Student: The target is a Sel1 repeat family protein from Pseudomonadota.

Target sequence: MSLQRLLKQNLLLVGLLLSCAGCAHFGLDSRADVAAENCYAYRYGDKLRRINFAQAFDWCHRSANWGDANGQTILGELYYLGLGGEKNIALATKWYAKAAKQGHAHGQYMLYRVYVNSPNLEQRQQADYWLQQATGSGYKLAVQLSNQGS

Starting nanobody: QVQLQESGGGLVMTGGSLRLSCAVSGRPSNDYFMAWFRQAPGKEREFVSGMGPYSSDTYSADSVKDRFTISRDKTKNTVYLQMNSLKPEDTAVYYCAALVGFYRLDRRDKDSYDYWGQGTQVTVSS

Folding the sequences together gives this model.
């Protein structure tokens, strides 16, 4: 479940600030929402922000640590490709796994991709499982592979 | 498994407004690129408006970009299409669609989308 953040505009700054419980209700959710949005926006660009891999890396780390599956998948991609930091397949794999376990289709497919070619036998043995999970989640490349491989 | 349920269609006069809703269940709507397509009688289904996981990432067909606005309410897990200044040529069945992931397939192409609602009829009379 994505963190649902209901911003009552800033009014409640008074309420949220005055009660730490308000921080738990809205402040933390808002910070997680902001991190997830910035992660996406700096990775792919949007109407307000241009692609900036260094910013994406920082924001996606925040988003991923808050548990956002989109942020975890994008952070995995940043490590996989070396965008905004050094390429690191082991860290990419760890973040893809976290997203995949949350049911994120792209994360599931990428975990299959890294596992199917892994020198680690235990990971290779898990590759088909993650391909099937991604297929069940509707990821088009996974569906295509499953149809061809049967 | 995600399921999509459109509502809010109906009959409206030229120049009027209508807001369509797409209730998303099974998964959070921000796991997907979400889009509205429409199909007029005798025509192919065509892209209307879409959005990525976040509201700042929106796209609309040129024919509607000044009149239609797509938005999302994460609390209700619902995507909306606000249609203003409606014209008879906007008459169609409107479909909500979801594209799994955020890879860069053509987001305006109906064949990129994985899940579809049942559609809601919008009729704009003279």

Tutor: Every structure and every effect on binding here is a computer model's prediction, not a measurement.

Student: Numbering each chain sequentially, the first trial gives the binder asparagine in place of Arg27 and proline in place of Leu105. What happens?

Tutor: The pair is predicted to strengthen binding and becomes the template, the design that further changes build on. In CDR1, Arg27 hydrogen-bonds to the target backbone at Gln102, whereas Asn27 does so at Ser137. The binder shifts, bringing its Ser29 and Asp31 against target His104 while its Tyr103 and Asp111 lose contacts. Position 105 in CDR3 has no steady contact either way, but the credit cannot be divided.

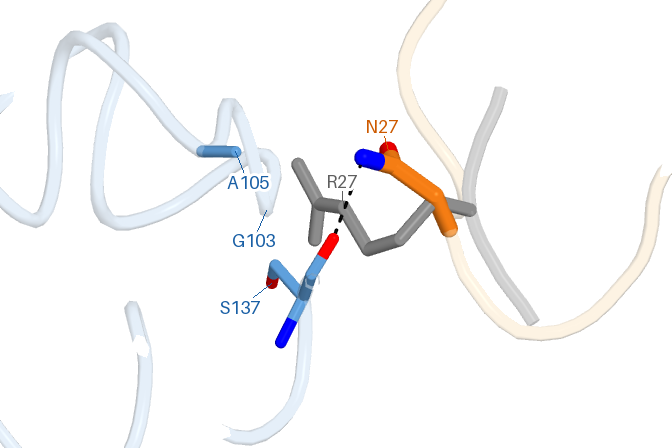
Asparagine (orange) in place of Arg27 (gray), with target Gly103, Ala105 and Ser137 (blue), the old binder overlaid on the new pose. Throughout, dashed lines are the polar contacts of just the one model drawn; a bond that most other predictions lack is treated as absent in the text.

Student: What about isoleucine in place of Asp31 and alanine in place of Gly52?

Tutor: That design is far less likely to bind, by the model, and cannot be placed reliably. Asp31 touches target His104 and bonds to the backbone of target Ala105. Gly52 has no steady contact, though a methyl group could disturb CDR2. Either change may be responsible.

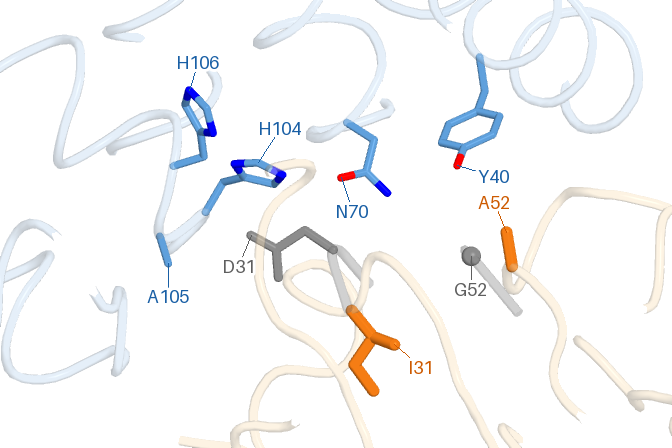
Isoleucine in place of Asp31 and alanine in place of Gly52, with target Tyr40, His104 and Ala105.

Student: And asparagine in place of Phe102?

Tutor: It comes out behind in the prediction. This CDR3 ring nestles among target Tyr40, Tyr44, Asn70, Ile74, His104 and His106, while asparagine only grazes target Tyr40 and Tyr139. A small polar amide probably cannot fill such an aromatic pocket.

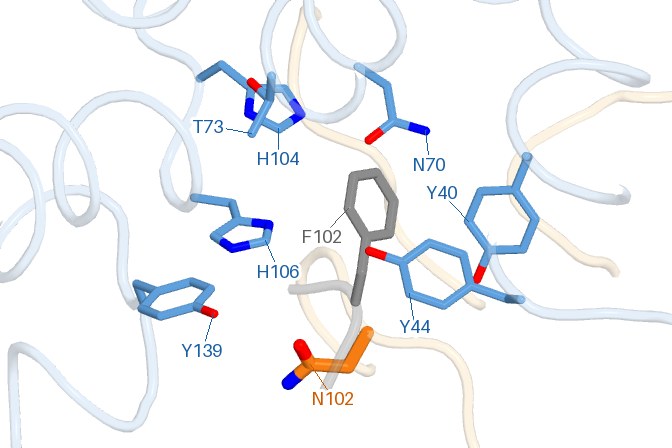
Asparagine in place of Phe102, with target Tyr40, Tyr44, His104 and Tyr139.

Student: How do aspartate in place of Phe33 and glycine in place of Arg104 fare?

Tutor: They are predicted to be strongly deleterious, leaving no dependable pose. In the template, Phe33 of CDR1 rests on target Tyr40, and Arg104 of CDR3 lies against target Tyr44, bonding to the backbone there and at Gly45. Both changes plausibly strip packing from the target's tyrosines.

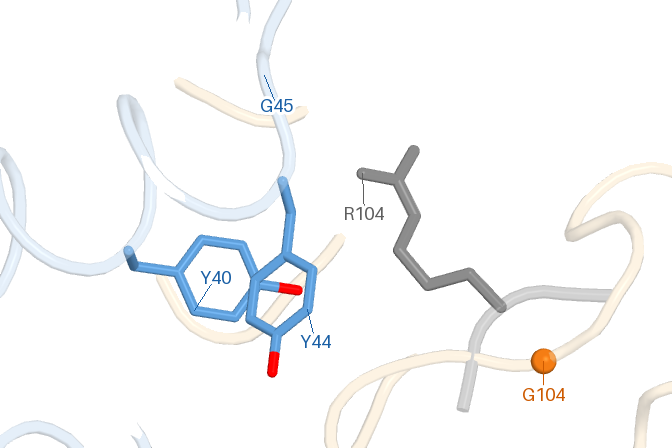
Glycine in place of Arg104, with target Tyr40, Tyr44 and Gly45.

Student: Suppose the binder has valine in place of Ser56 and tryptophan in place of Val100.

Tutor: It falls far behind in the prediction, with its position uncertain. Ser56 in CDR2 hydrogen-bonds to target Glu37, Asp46 and Arg49, which valine's side chain cannot do. Val100 in CDR3 fits against target Gly138 and Tyr139, where tryptophan may be too bulky.

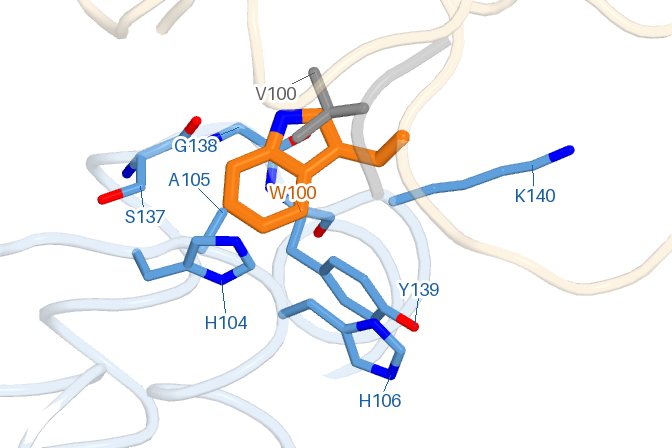
Tryptophan in place of Val100, overlaid on the template's pose, with target Ala105, Gly138 and Tyr139.

Student: What does histidine in place of Asn30 do?

Tutor: It is predicted to be neutral, so the template keeps Asn30. That CDR1 residue bonds through its backbone to target Asn70, which histidine merely brushes. The bond appears dispensable.

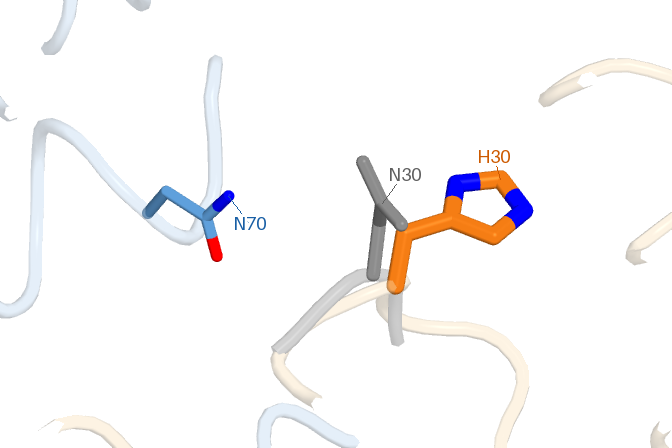
Histidine in place of Asn30, with target Asn70.

Student: And valine in place of Asp114?

Tutor: The prediction comes out about level, and Asp114 stays. Valine gives up this CDR3 position's salt bridge to target Lys140 but still leans on the lysine. Binder Leu99 and Asp111 also gain contacts with it, perhaps compensating.

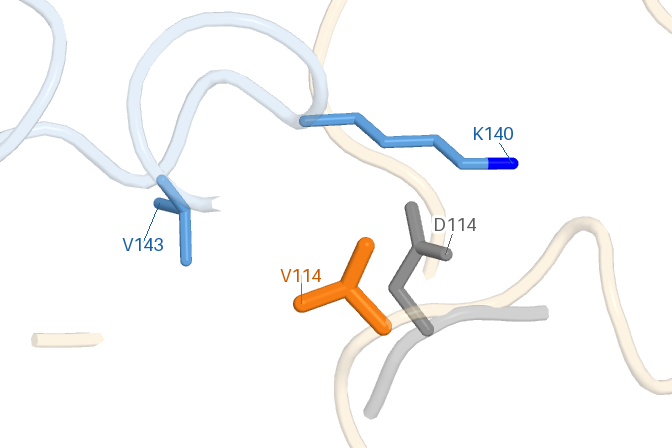
Valine in place of Asp114, with target Lys140 and Val143.

Student: How about phenylalanine in place of Tyr54?

Tutor: This change is predicted to weaken binding. The CDR2 ring still meets target Glu37 and Tyr40, but loses its contact with target Ala36 and its hydrogen bond to target Asn70. Binder Asn30 also lets go of Asn70, and binder Lys74 loses its salt bridge to target Asp33. The hydroxyl probably helps seat the binder.

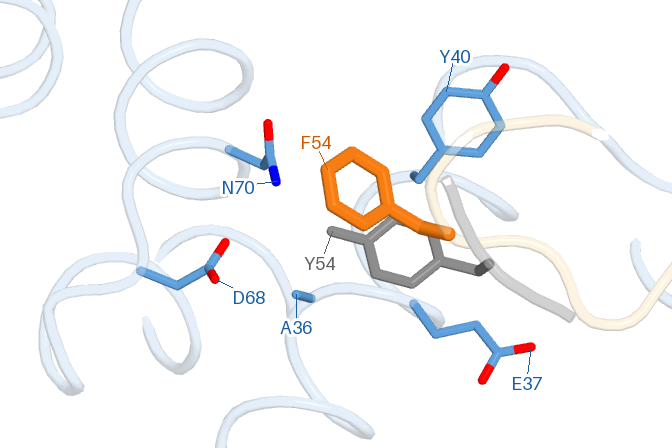
Phenylalanine in place of Tyr54, with target Ala36, Glu37, Tyr40 and Asn70.

Student: What follows from threonine in place of Asp31?

Tutor: By the model, the design is more likely to bind, and it becomes the template. Threonine makes no lasting contact, giving up aspartate's hold on target His104 and Ala105. Meanwhile binder Asn30 leaves target Asn70 and bonds to the target backbone at Gly103 and Ala105. The benefit may therefore be indirect, arising from how CDR1 settles.

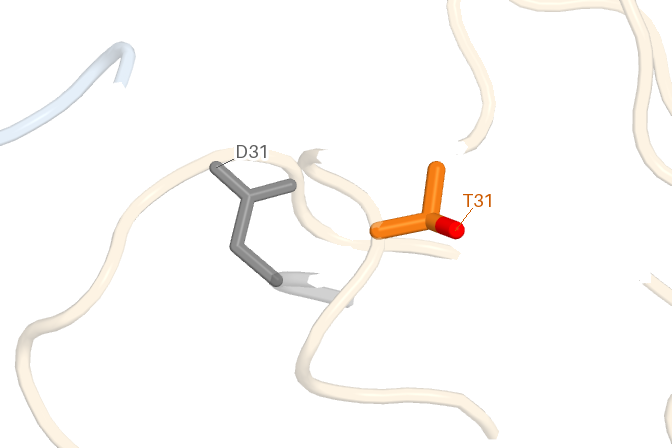
Threonine in place of Asp31, the old binder overlaid on the new pose, with no target residue near enough to draw.

Student: On this template, what about asparagine in place of Phe102?

Tutor: It is predicted to be deleterious. Asparagine finds hydrogen bonds to target Tyr44, Asn70 and His106, but these apparently do not repay the loss of the ring's packing against target Tyr40, Ile74 and His104.

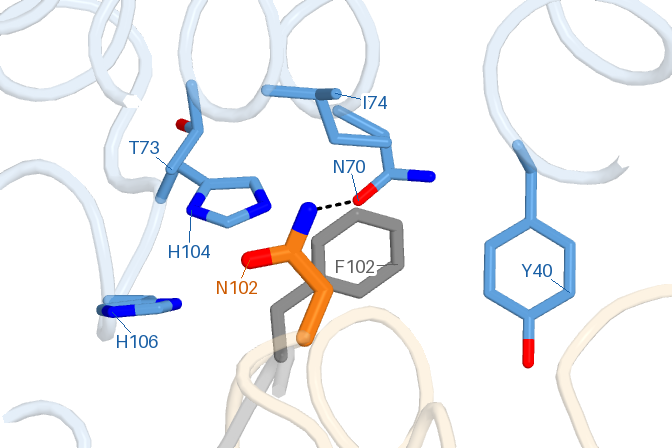
Asparagine in place of Phe102, with target Asn70, Ile74, His104 and His106.

Student: And leucine in place of both Phe33 and Tyr54?

Tutor: Binding is predicted to weaken sharply, and no trustworthy pose emerges. Both original rings press on target Tyr40, and Tyr54 also bonds to target Asn70. Leucine is hydrophobic but has neither a flat face nor a hydroxyl, which may matter at either position.

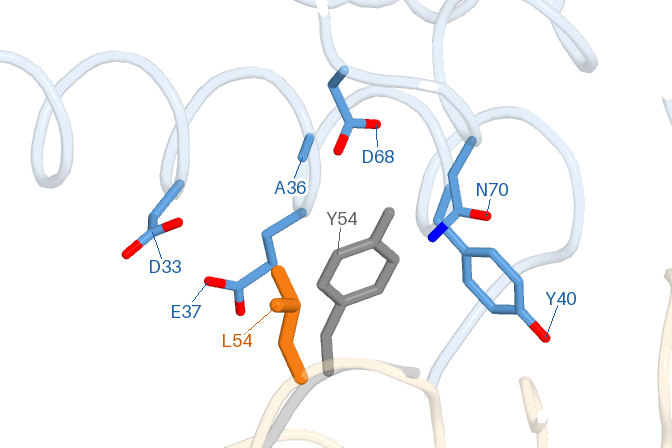
Leucine in place of Tyr54, with target Ala36, Glu37, Tyr40 and Asn70.

Student: What happens with lysine in place of Gly101?

Tutor: The design becomes much less likely to bind, by the model, with no clear placement. Gly101 in CDR3 only skims target Tyr139, so lost contacts don't explain this. The loop may need glycine's flexibility, or a long positive side chain may sit poorly near target Lys140.

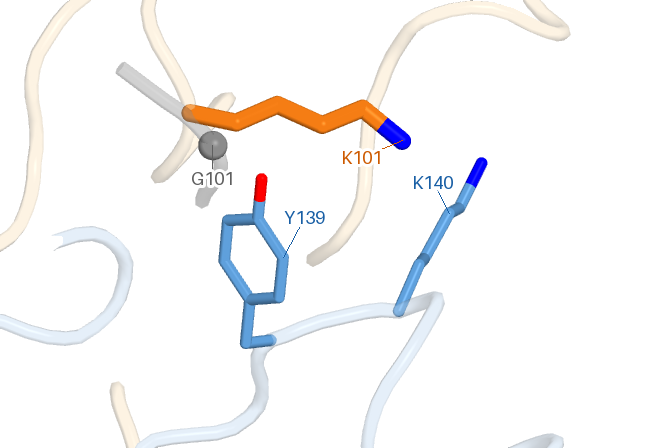
Lysine in place of Gly101, with target Tyr139 and Lys140.

Student: How about valine in place of Tyr32 with leucine in place of Tyr115?

Tutor: Together they come out behind in the prediction. Tyr32 in CDR1 bonds to target Asn70 and touches target His104, while Tyr115 in CDR3 bonds to the backbone of target Gly138. The replacements scarcely reach the target, and binder Asn27 moves from target Ser137 to Gln102. Either lost bond could contribute.

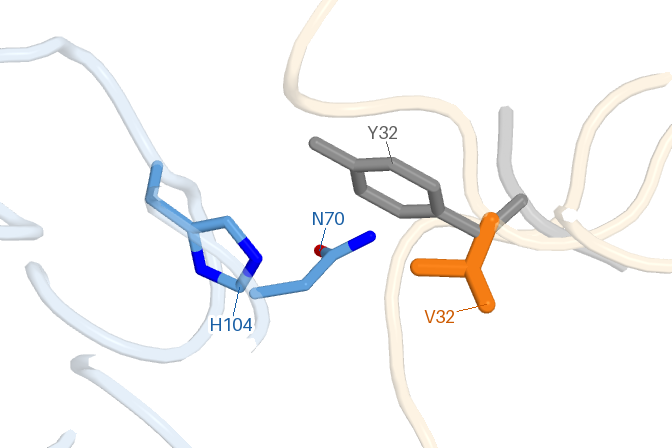
Valine in place of Tyr32, with target Asn70 and His104.

Student: And leucine in place of Pro53 with isoleucine in place of Val100?

Tutor: That pair is predicted to be highly deleterious, and the pose is unresolved. Pro53 in CDR2 sits against target Tyr40, and Val100 against target Gly138 and Tyr139. Larger side chains may crowd these spots, or CDR2 may miss proline's rigidity.

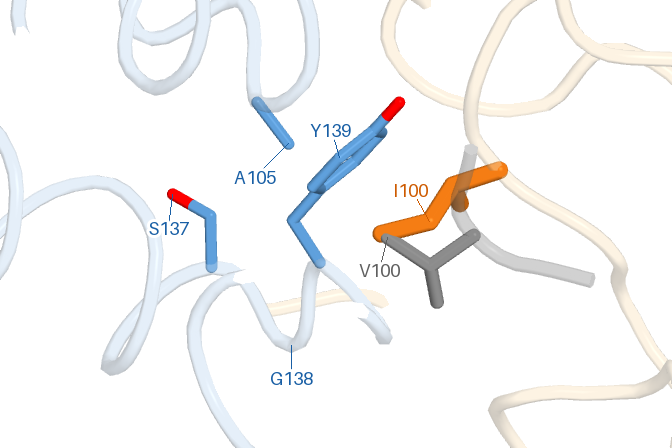
Isoleucine in place of Val100, with target Ala105, Ser137, Gly138 and Tyr139.

Student: What does glutamine in place of Tyr32 do?

Tutor: It comes out ahead in the prediction and joins the template. Glutamine keeps the hydrogen bond to target Asn70 without the ring's packing, suggesting that the bond, which valine lacks, matters more than bulk. Elsewhere, binder Phe102 regains target Tyr44 and binder Arg107 bonds to target Tyr40, while binder Arg104 releases target Tyr44 and Gly45.

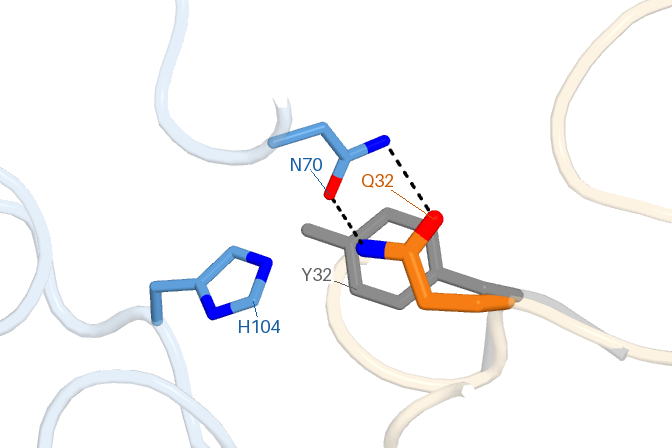
Glutamine in place of Tyr32, with target Asn70 and His104.

Student: With Gln32 present, how does asparagine in place of Phe102 fare?

Tutor: Again it is predicted to weaken binding. Asparagine contacts target Tyr44 and His106 but misses target Ile74 and His104, and binder Arg107 loses its bond to target Tyr40. On all three templates, the ring seems to fill this pocket better.

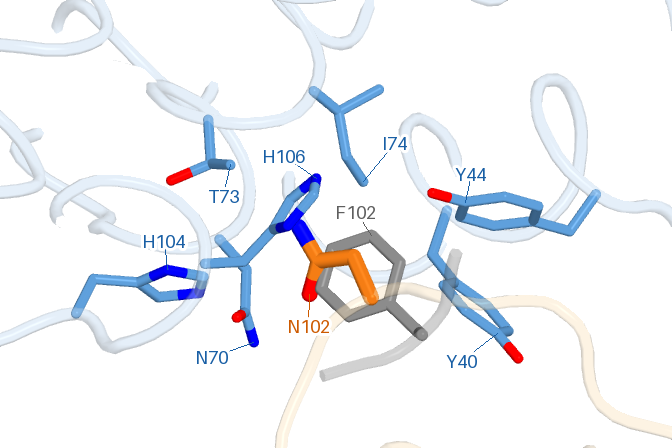
Asparagine in place of Phe102, with target Tyr44, Ile74, His104 and His106.

Student: Which design is best overall?

Tutor: The one carrying Asn27, Thr31, Gln32 and Pro105. It is far more likely to bind than the start, by the model, though confidence in its interface is moderate.

Final sequence: QVQLQESGGGLVMTGGSLRLSCAVSGNPSNTQFMAWFRQAPGKEREFVSGMGPYSSDTYSADSVKDRFTISRDKTKNTVYLQMNSLKPEDTAVYYCAALVGFYRPDRRDKDSYDYWGQGTQVTVSS

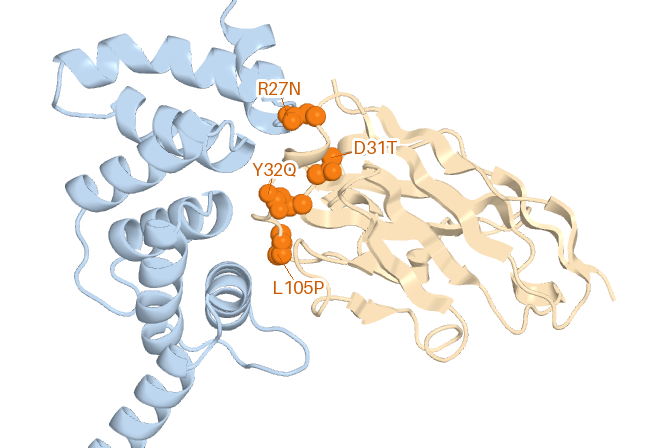
The final complex, with the target pale blue, the binder pale orange and side chains that differ from the start as orange spheres.

Student: So what does this target want from a binder?

Tutor: The predictions favor an aromatic core: binder Phe102 among target Tyr44, Ile74 and His104, and binder Tyr54 against target Tyr40, with its hydroxyl available to target Asn70. Single changes support both. Binder Phe33 and Pro53 also cover target Tyr40, a compact Val100 meets target Gly138 and Tyr139, and binder Ser56 and Tyr115 supply hydrogen bonds, though the evidence for these comes from paired changes.

In CDR1, the predictions favor neutral polar side chains: Gln32 reaching target Asn70, Asn27 and Asn30 bonding to the target backbone, and Thr31 alongside them. The salt bridge from binder position 114 appears optional. They argue against trading the core's rings for small polar or aliphatic groups, removing Tyr54's hydroxyl, putting lysine in place of Gly101 and, less certainly, enlarging binder positions 53 and 100.